The site on this Sel1 repeat family protein from a Methylococcales bacterium poses a problem of mixed chemistry. Its helices expose leucine, methionine and aromatic side chains, with amides, a histidine and charged groups close by. A binder must cover nonpolar surface while finding partners for the polar groups that it takes out of water.

Target sequence: MNSIESAQQYLTVAETGDVQAQFTLALMYANGHGGLVKDYIFAHKWATMAAMNGNAEAAMLVELLIPQMTHQAIEESRKMIRNCKSNKL

Starting design, a helical minibinder of 64 residues: NKRQKKAFKKFRKFAKKKKRKLLSMLKKGRKKGEKPSEYEVEAILNQILDMEEFLGDIARALAQ

Co-folded model of the target and the binder:
């Protein structure tokens, strides 16, 4: 078993915009670690957020995720990203 | 495809670089008693392991 720790701490920090937390969380979702269920939709969402905030490695992660996802899964992730960007009401 | 293979190689190179950096930090700290935080070391190691696990999954998908 990998020595991956709790995803909850990374989720809280990632929601504040911390780029490294966003990248870490994306990896945890990609593998189903830290108490998460493996989920490429959430992995894509968080990797995209990190890439938008300037993380070049997260951009590579996005490039690697997309071919493994259905068009519907990608669109669902994009909806989540749009909602995050507009939640600042 | 070509774009995916390029991204794979870059991502793998990044993981290797981060692993070398971690090892260098640990060797330097031991010599002078200036140690990186246990939490910091564990977080970096866990990230490296996650990147390597994901790369393994992608490599298997590309071989199909």
């Amino acid at each position: 078993m990998n020595s991956i720790e709790s995803a909850q701490q990374y989720l809280t920090v990632a929601e504040t915009g911390d780029v490294q937390a966003q990248f870490t969380l994306a990896l945890m979702y990609a593998n189903g670690h830290g108490g998460l269920v493996k989920d490429y939709i959430f992995a894509h969402k968080w990797a995209t957020m990190a890439a938008m905030n300037g993380n070049a490695e997260a951009a590579m992660l996005v490039e690697l995720l997309i071919p493994q996802m259905t068009h519907q899964a990608i669109e669902e992730s994009r909806k989540m990203i749009r909602n995050c960007k507009s939640n600042k009401l | 495809n070509k774009r995916q293979k390029k991204a794979f190689k870059k991502f793998r190179k990044f993981a290797k670089k981060k692993k070398r950096k971690l090892l260098s930090m640990l060797k330097k700290g031991r010599k002078k008693g200036e140690k990186p935080s246990e939490y910091e070391v564990e977080a970096i190691l866990n990230q490296i392991l996650d990147m390597e696990e994901f790369l393994g999954d992608i490599a298997r998908a590309l071989a199909q």

All structures and binding outcomes described here are computed predictions, and none has been measured experimentally. Each design adds swaps to the template, meaning the best design so far. Swaps are always in the binder, and target residues are marked as such.

## Design 1

F8M and K10L alter binder helix 1, and N46H alters helix 2. In the starting design, F8 grazes target L64, K10 lies against target M60, and N46 has no stable partner. The design comes out far behind in the prediction. The binder shifts its pose, with M8 and L10 disengaged and H46 just reaching target N31 and H33. Lost helix 1 packing may contribute, but no swap is tested alone.

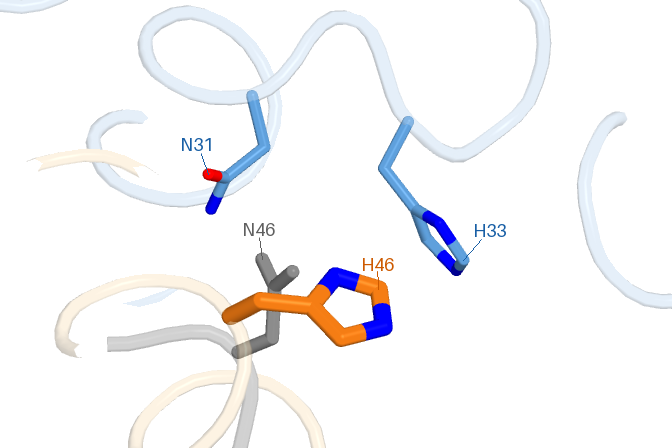
N46H near target N31 and H33, with the old binder overlaid on the new pose (old side chain gray, new orange, target residues blue). The close-ups each come from a single predicted structure, whose polar contacts are dashed; the text goes by what most predictions agree on, which may be fewer bonds.

## Design 2

R3I replaces an arginine that brushes target E63, and F14M replaces a ring resting on target F23 and E57. The pair is predicted to diminish binding. The binder docks differently, and neither new residue holds a contact. A flexible methionine may substitute poorly for the flat ring, or the positive charge near target E63 may be missed.

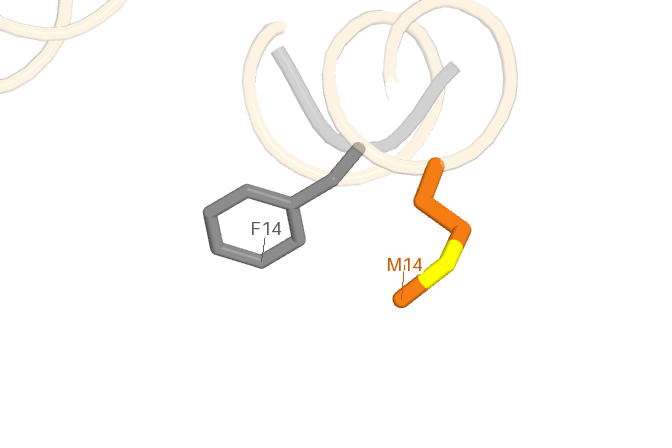
F14M, with the old binder overlaid on the new pose.

## Design 3

R3I is now combined with A43V and D50G. R3 and A43 lightly touch target E63 and Y10, respectively. D50 sits against target L27 and H33, hydrogen bonds to that histidine, and makes a backbone hydrogen bond with target N31. This design is far inferior by the score. No reliable pose emerges, so contacts cannot explain the loss.

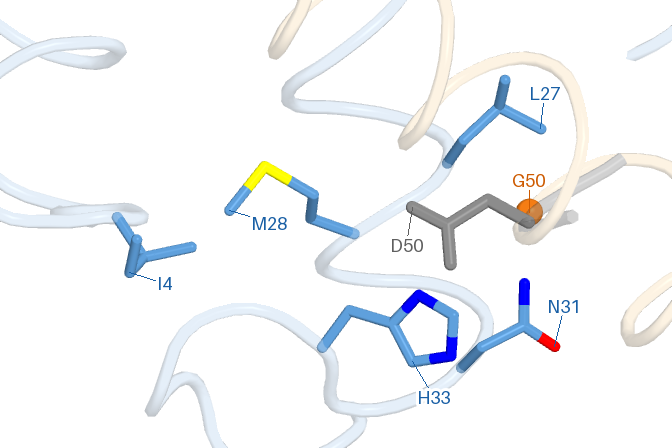
D50G with target I4, L27, M28, N31 and H33.

## Design 4

Helix 2 receives N46S, E53L and F54L. N46 is unengaged, while E53 touches target N31 and hydrogen bonds to target H33. F54 nestles among target A30, Y40, L61, L64 and L65. The design is predicted to bind more weakly. In a changed pose, S46 makes a backbone hydrogen bond with target N31, L53 meets target E5, Y10 and H33, and L54 has no lasting contact. Leucine may be too small for the hollow that F54 fills.

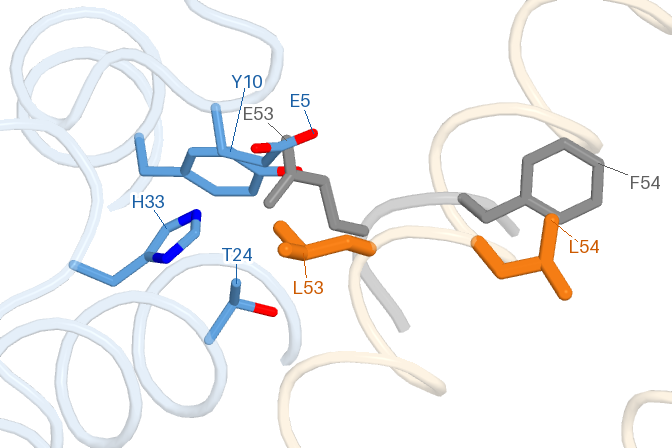
E53L and F54L with target E5, Y10, T24 and H33, the old binder overlaid on the new pose.

## Design 5

F14T, F54I and I58N change both helices. F14 contacts target F23 and E57, F54 occupies its nonpolar hollow, and I58 leans on target L64 and Q68. In the prediction, the design falls behind the template. The binder moves, and all three positions lose their contacts. Smaller or more polar side chains probably cover this hydrophobic surface less well, although their separate costs are unknown.

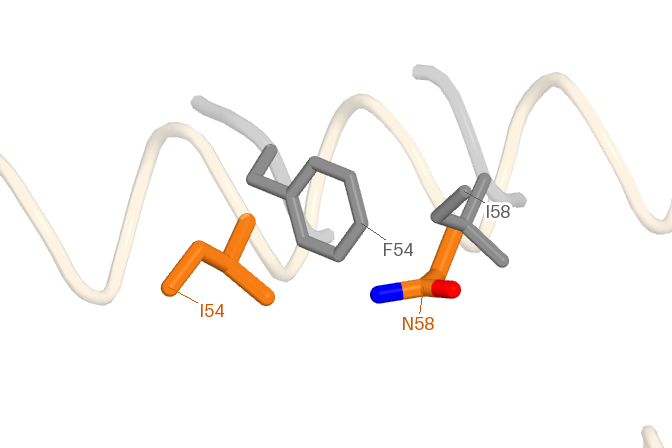
F54I and I58N, with the old binder overlaid on the new pose.

## Design 6

The swaps are Q4F, A43V and D57E. Q4 rests on target P67, A43 grazes target Y10, and D57 forms a salt bridge with target K38. The design is predicted to bind more tightly and becomes the template.

F4 covers target L64 as well as P67, while V43 and binder E57 keep their predecessors' contacts. Elsewhere, binder A7 gains target E63, binder F14 trades target F23 for target A56 and M60, and binder I58 leaves target L64. Burial of more nonpolar surface by the new ring is a plausible cause, but the other swaps may share the credit.

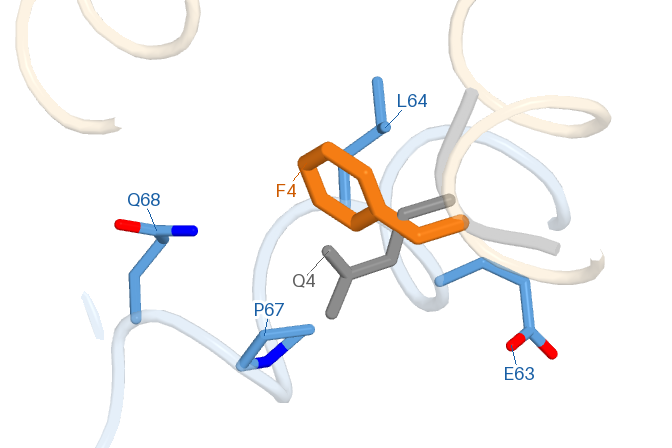
Q4F with target E63, L64, P67 and Q68.

## Design 7

F8H, F14M and K18S all fall in helix 1. In the new template, F8 touches target L64, F14 covers target A56, E57 and M60, and K18 forms a salt bridge with target E57. The swaps are predicted to diminish binding sharply. None of the new residues engages the target in the altered pose. Giving up aromatic packing and a charge pair together probably loosens this helix.

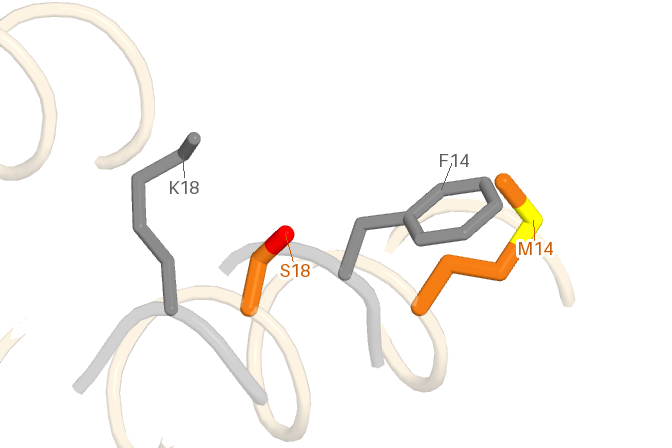
F14M and K18S, with the old binder overlaid on the new pose.

## Design 8

R3E and K18V replace basic residues that form salt bridges with target E63 and E57, respectively. By the score, the result is greatly inferior. The pose changes and both positions disengage. Electrostatics offers a likely reason, since valine cannot pair with a glutamate and E3 would face a like charge in the old pose.

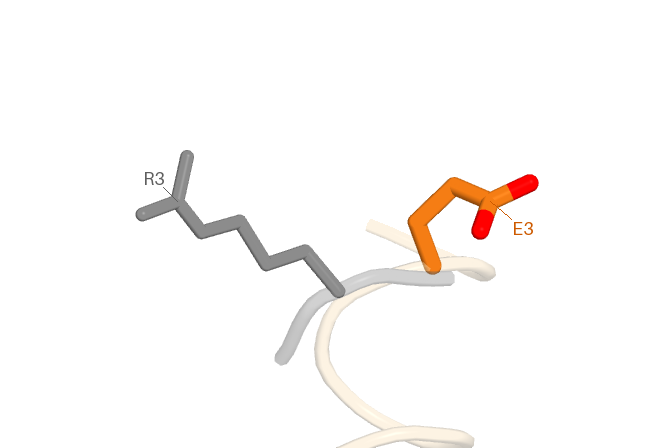
R3E, with the old binder overlaid on the new pose.

## Design 9

N46Q accompanies D50G. N46 still lacks a partner, whereas D50 touches target L27 and hydrogen bonds with target N31 and H33. The design comes out ahead in the prediction and is carried forward as the template.

Q46 brushes target Y10 and T24, and G50 retains only the backbone hydrogen bond with target N31. Binder Q47 gains packing against target T24 and a hydrogen bond to the backbone of target Q20. Removing the aspartate side chain may let helix 2 settle closer, though Q46 could also help. Since A43V and D50G both now belong to the template, the loss in design 3 may reflect R3I or that particular combination.

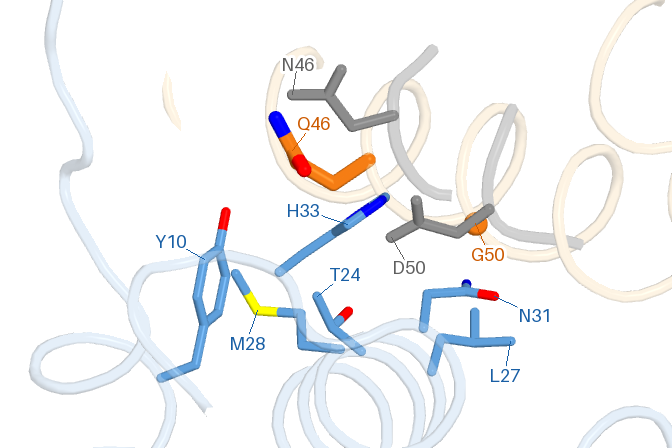
D50G and N46Q with target Y10, T24, L27, M28, N31 and H33.

## Design 10

A7K, E42R and R60E redistribute charge. A7 sits against target E63 and L64, E42 skims target Y10, and R60 has no stable contact. Much weaker binding is predicted. The binder is repositioned, with K7 unengaged, E60 grazing target Q9, and R42 near the like charge of target K38. That repulsion may add to the penalty, but it does not explain why the pose moves.

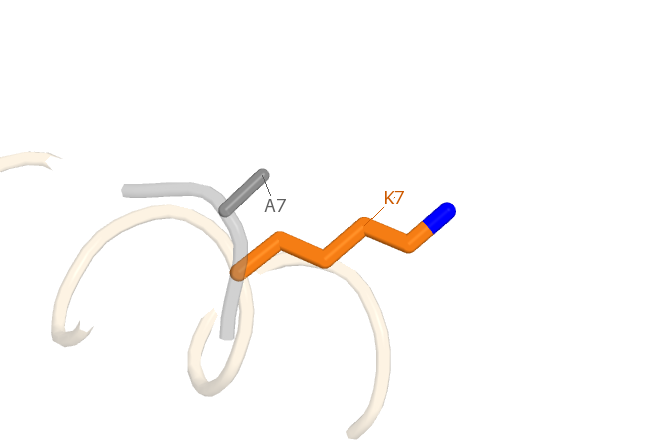
A7K, with the old binder overlaid on the new pose.

## Design 11

A7K is paired with Q47A. A7 touches target E63 and L64, while Q47 hydrogen bonds to target Q20 and T24 and lies against target F23, T24 and L27. The design is inferior by the score. K7 keeps only target E63, and A47 only target F23. Binder K18 exchanges its salt bridge for a hydrogen bond to target Q20, binder F14 loses target A56, and binder Y39 settles onto target Y10 and V13. The missing glutamine hydrogen bonds are the likeliest cost.

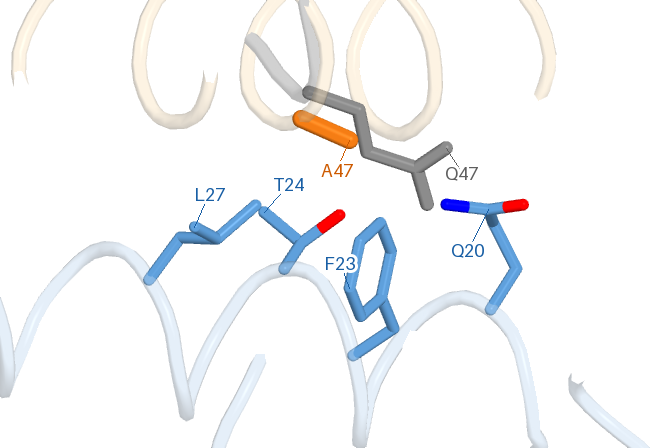
Q47A with target Q20, F23, T24 and L27.

## Design 12

A7K, at the alanine beside target E63 and L64, now comes with L49I, at a position without a stable partner. Predicted binding is essentially unchanged, and the template is kept. K7 lies along target M60 and E63, taking over the salt bridge to the latter from binder R3. I49 grazes target H33, and binder F54 gains a backbone hydrogen bond with target N31. One charge pair seems to replace another. Lysine can thus be tolerated here, which points to its companion swaps in designs 10 and 11.

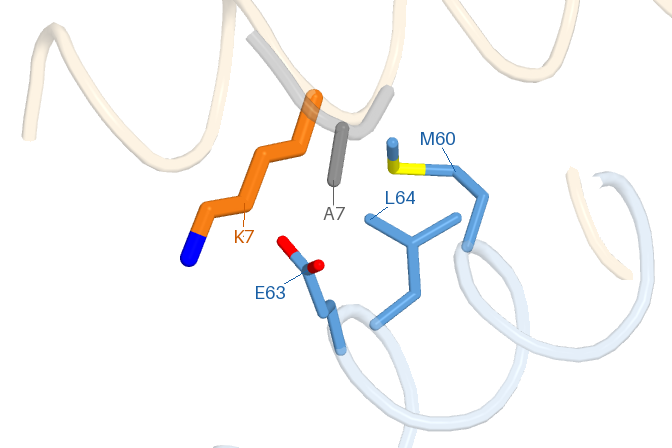
A7K with target M60, E63 and L64.

## Design 13

F11H and M51R change residues that meet over target F23. F11 also contacts target M60, L61 and L64, and M51 reaches target L27. The prediction puts this design far behind, and no pose can be assigned with confidence. A polar ring and a charged side chain are presumably costly to bury against such a hydrophobic patch.

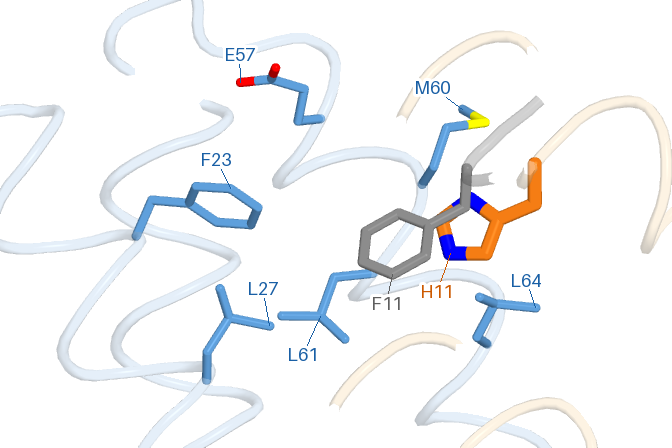
F11H laid onto the template's pose, with target F23, L27, E57, M60, L61 and L64.

## Design 14

This design combines F4W, M51V and E53I. F4 covers target L64 and P67, M51 touches target F23 and L27, and E53 engages target N31 and H33. It is predicted to bind more weakly. In a different pose, W4 and V51 are disengaged, and I53 touches target H33 without the hydrogen bond. Tryptophan's bulk, valine's short reach or the lost polar bond could each be responsible.

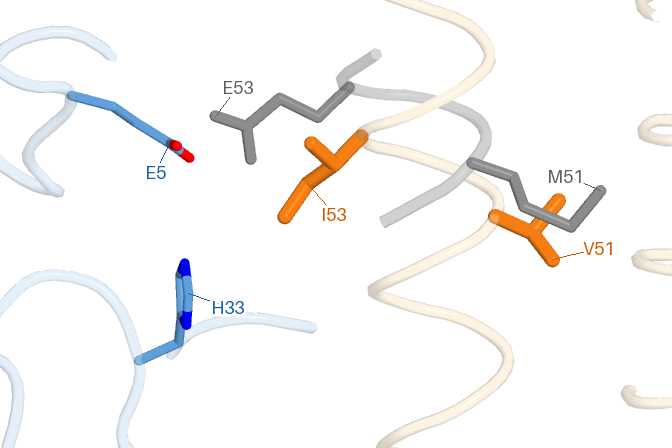
E53I and M51V with target E5 and H33, the old binder overlaid on the new pose.

## Design 15

The binder takes K18F, Y39R and E57Q. Its K18 pairs with target E57, its own E57 pairs with target K38, and Y39 skims target Y10, V13 and A21. The score ranks the design as far inferior. The pose changes, leaving all three new residues without stable contacts. The two lost salt bridges, one on each helix, probably help to orient the binder.

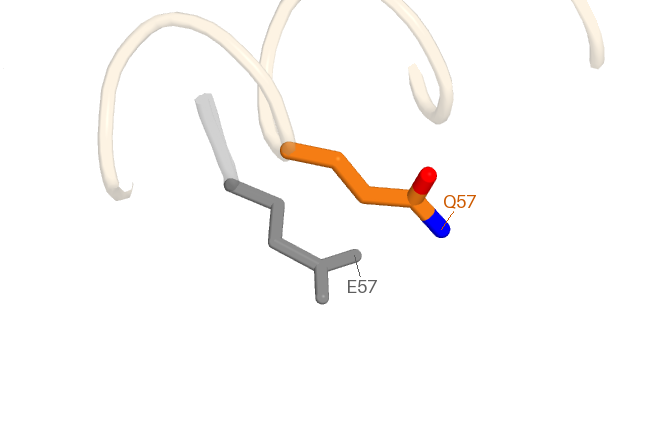
Binder E57Q, with the old binder overlaid on the new pose.

## Design 16

E38S and E42R replace acidic residues early in helix 2. E38 has no lasting contact, and E42 only brushes target Y10. The design comes out about level in the prediction and is not adopted. S38 remains free, R42 forms a salt bridge with target E5, and binder Q46 rests more fully on target T24. The new charge pair may be too exposed to water to add much.

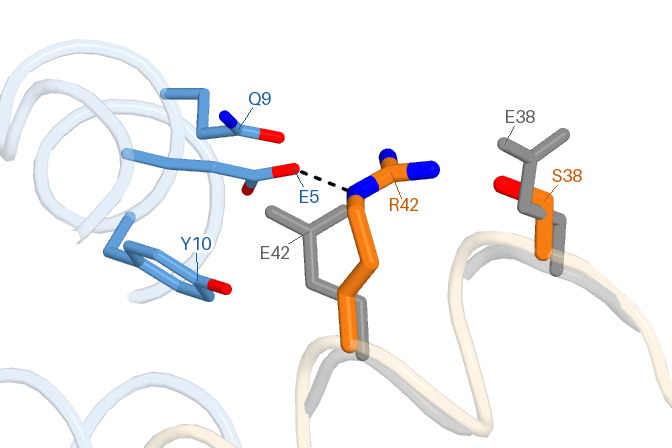
E42R and E38S with target E5, Q9 and Y10.

## Design 17

G50F replaces the glycine that makes a backbone hydrogen bond with target N31, and E57L replaces the partner of target K38. Together they are predicted to diminish binding. The binder adopts another pose in which neither residue engages. A ring at position 50 may obstruct the close approach of helix 2, and leucine cannot sustain the salt bridge.

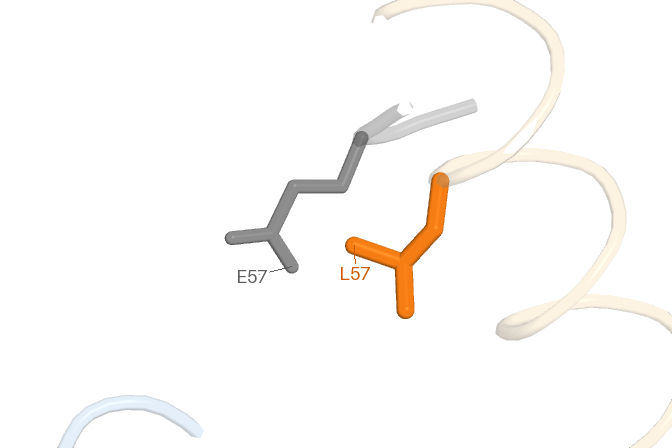
Binder E57L, with the old binder overlaid on the new pose.

## Design 18

Y39L is combined with E53R. Y39 lightly touches target Y10, V13 and A21, while E53 lies against target N31 and hydrogen bonds to target H33. By the score, the design is comparable to the template, which stays in place. L39 makes no stable contact, and R53 keeps the packing on target N31 but not the hydrogen bond. That bond and the tyrosine's light contacts appear dispensable.

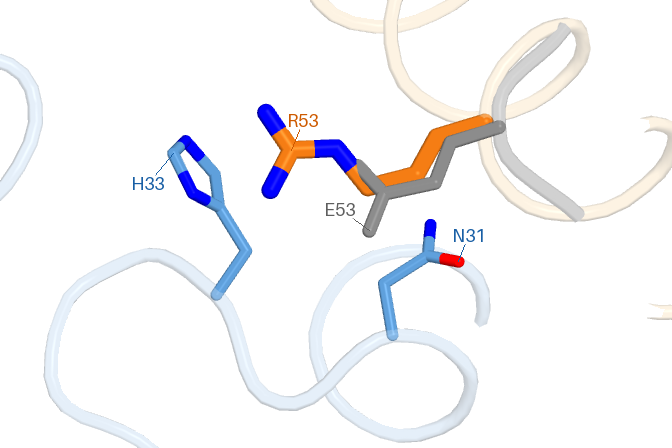
E53R with target N31 and H33.

## Design 19

F11I and M51I place isoleucine at both positions. F11 contacts target F23, M60, L61 and L64, and M51 contacts target F23 and L27. The design is predicted to bind far more weakly, and its pose is uncertain. With design 13, this suggests that hydrophobicity alone is insufficient, and that at least one of these positions needs the shape and reach of its original side chain.

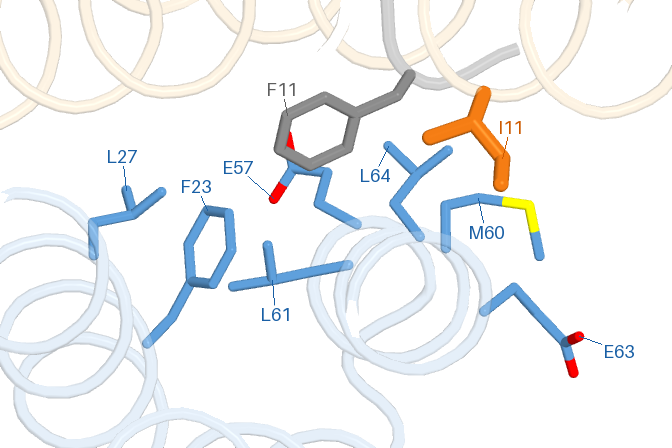
F11I laid onto the template's pose, with target F23, L27, E57, M60, L61, E63 and L64.

## The final design and what the target favors

Design 9 is the best overall. It carries Q4F, A43V, N46Q, D50G and D57E, comes out far ahead of the starting design in the prediction, and has a confidently modelled interface.

Final sequence: NKRFKKAFKKFRKFAKKKKRKLLSMLKKGRKKGEKPSEYEVEVILQQILGMEEFLGEIARALAQ

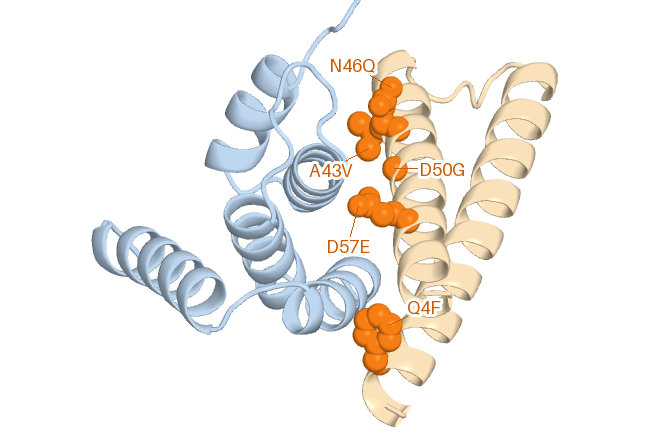
The final complex, with the target pale blue, the binder pale orange, and side chains that differ from the start as orange spheres.

The predictions favor large, well-fitted nonpolar side chains at the center of the site. Binder F11 and M51 cover the patch around target F23, and binder F54 fills the hollow beside target Y40, L61 and L65. Binder F4 and F14 extend this cover toward target P67 and M60, respectively.

Around that center, they favor matched polar groups. These are binder R3 and K18 opposite target E63 and E57, an acidic residue at binder position 57 opposite target K38, and binder Q47 hydrogen bonding to target Q20 and T24. Glycine suits binder position 50 in the company of Q46, while binder positions 38, 39, 42, 49 and 53 tolerate some change.

Because the swaps come in groups, individual assignments remain inferences. The predictions argue against shrinking the central phenylalanines, putting polar or beta-branched residues at both binder positions 11 and 51, trimming binder Q47, or removing the flanking salt bridges without replacing them.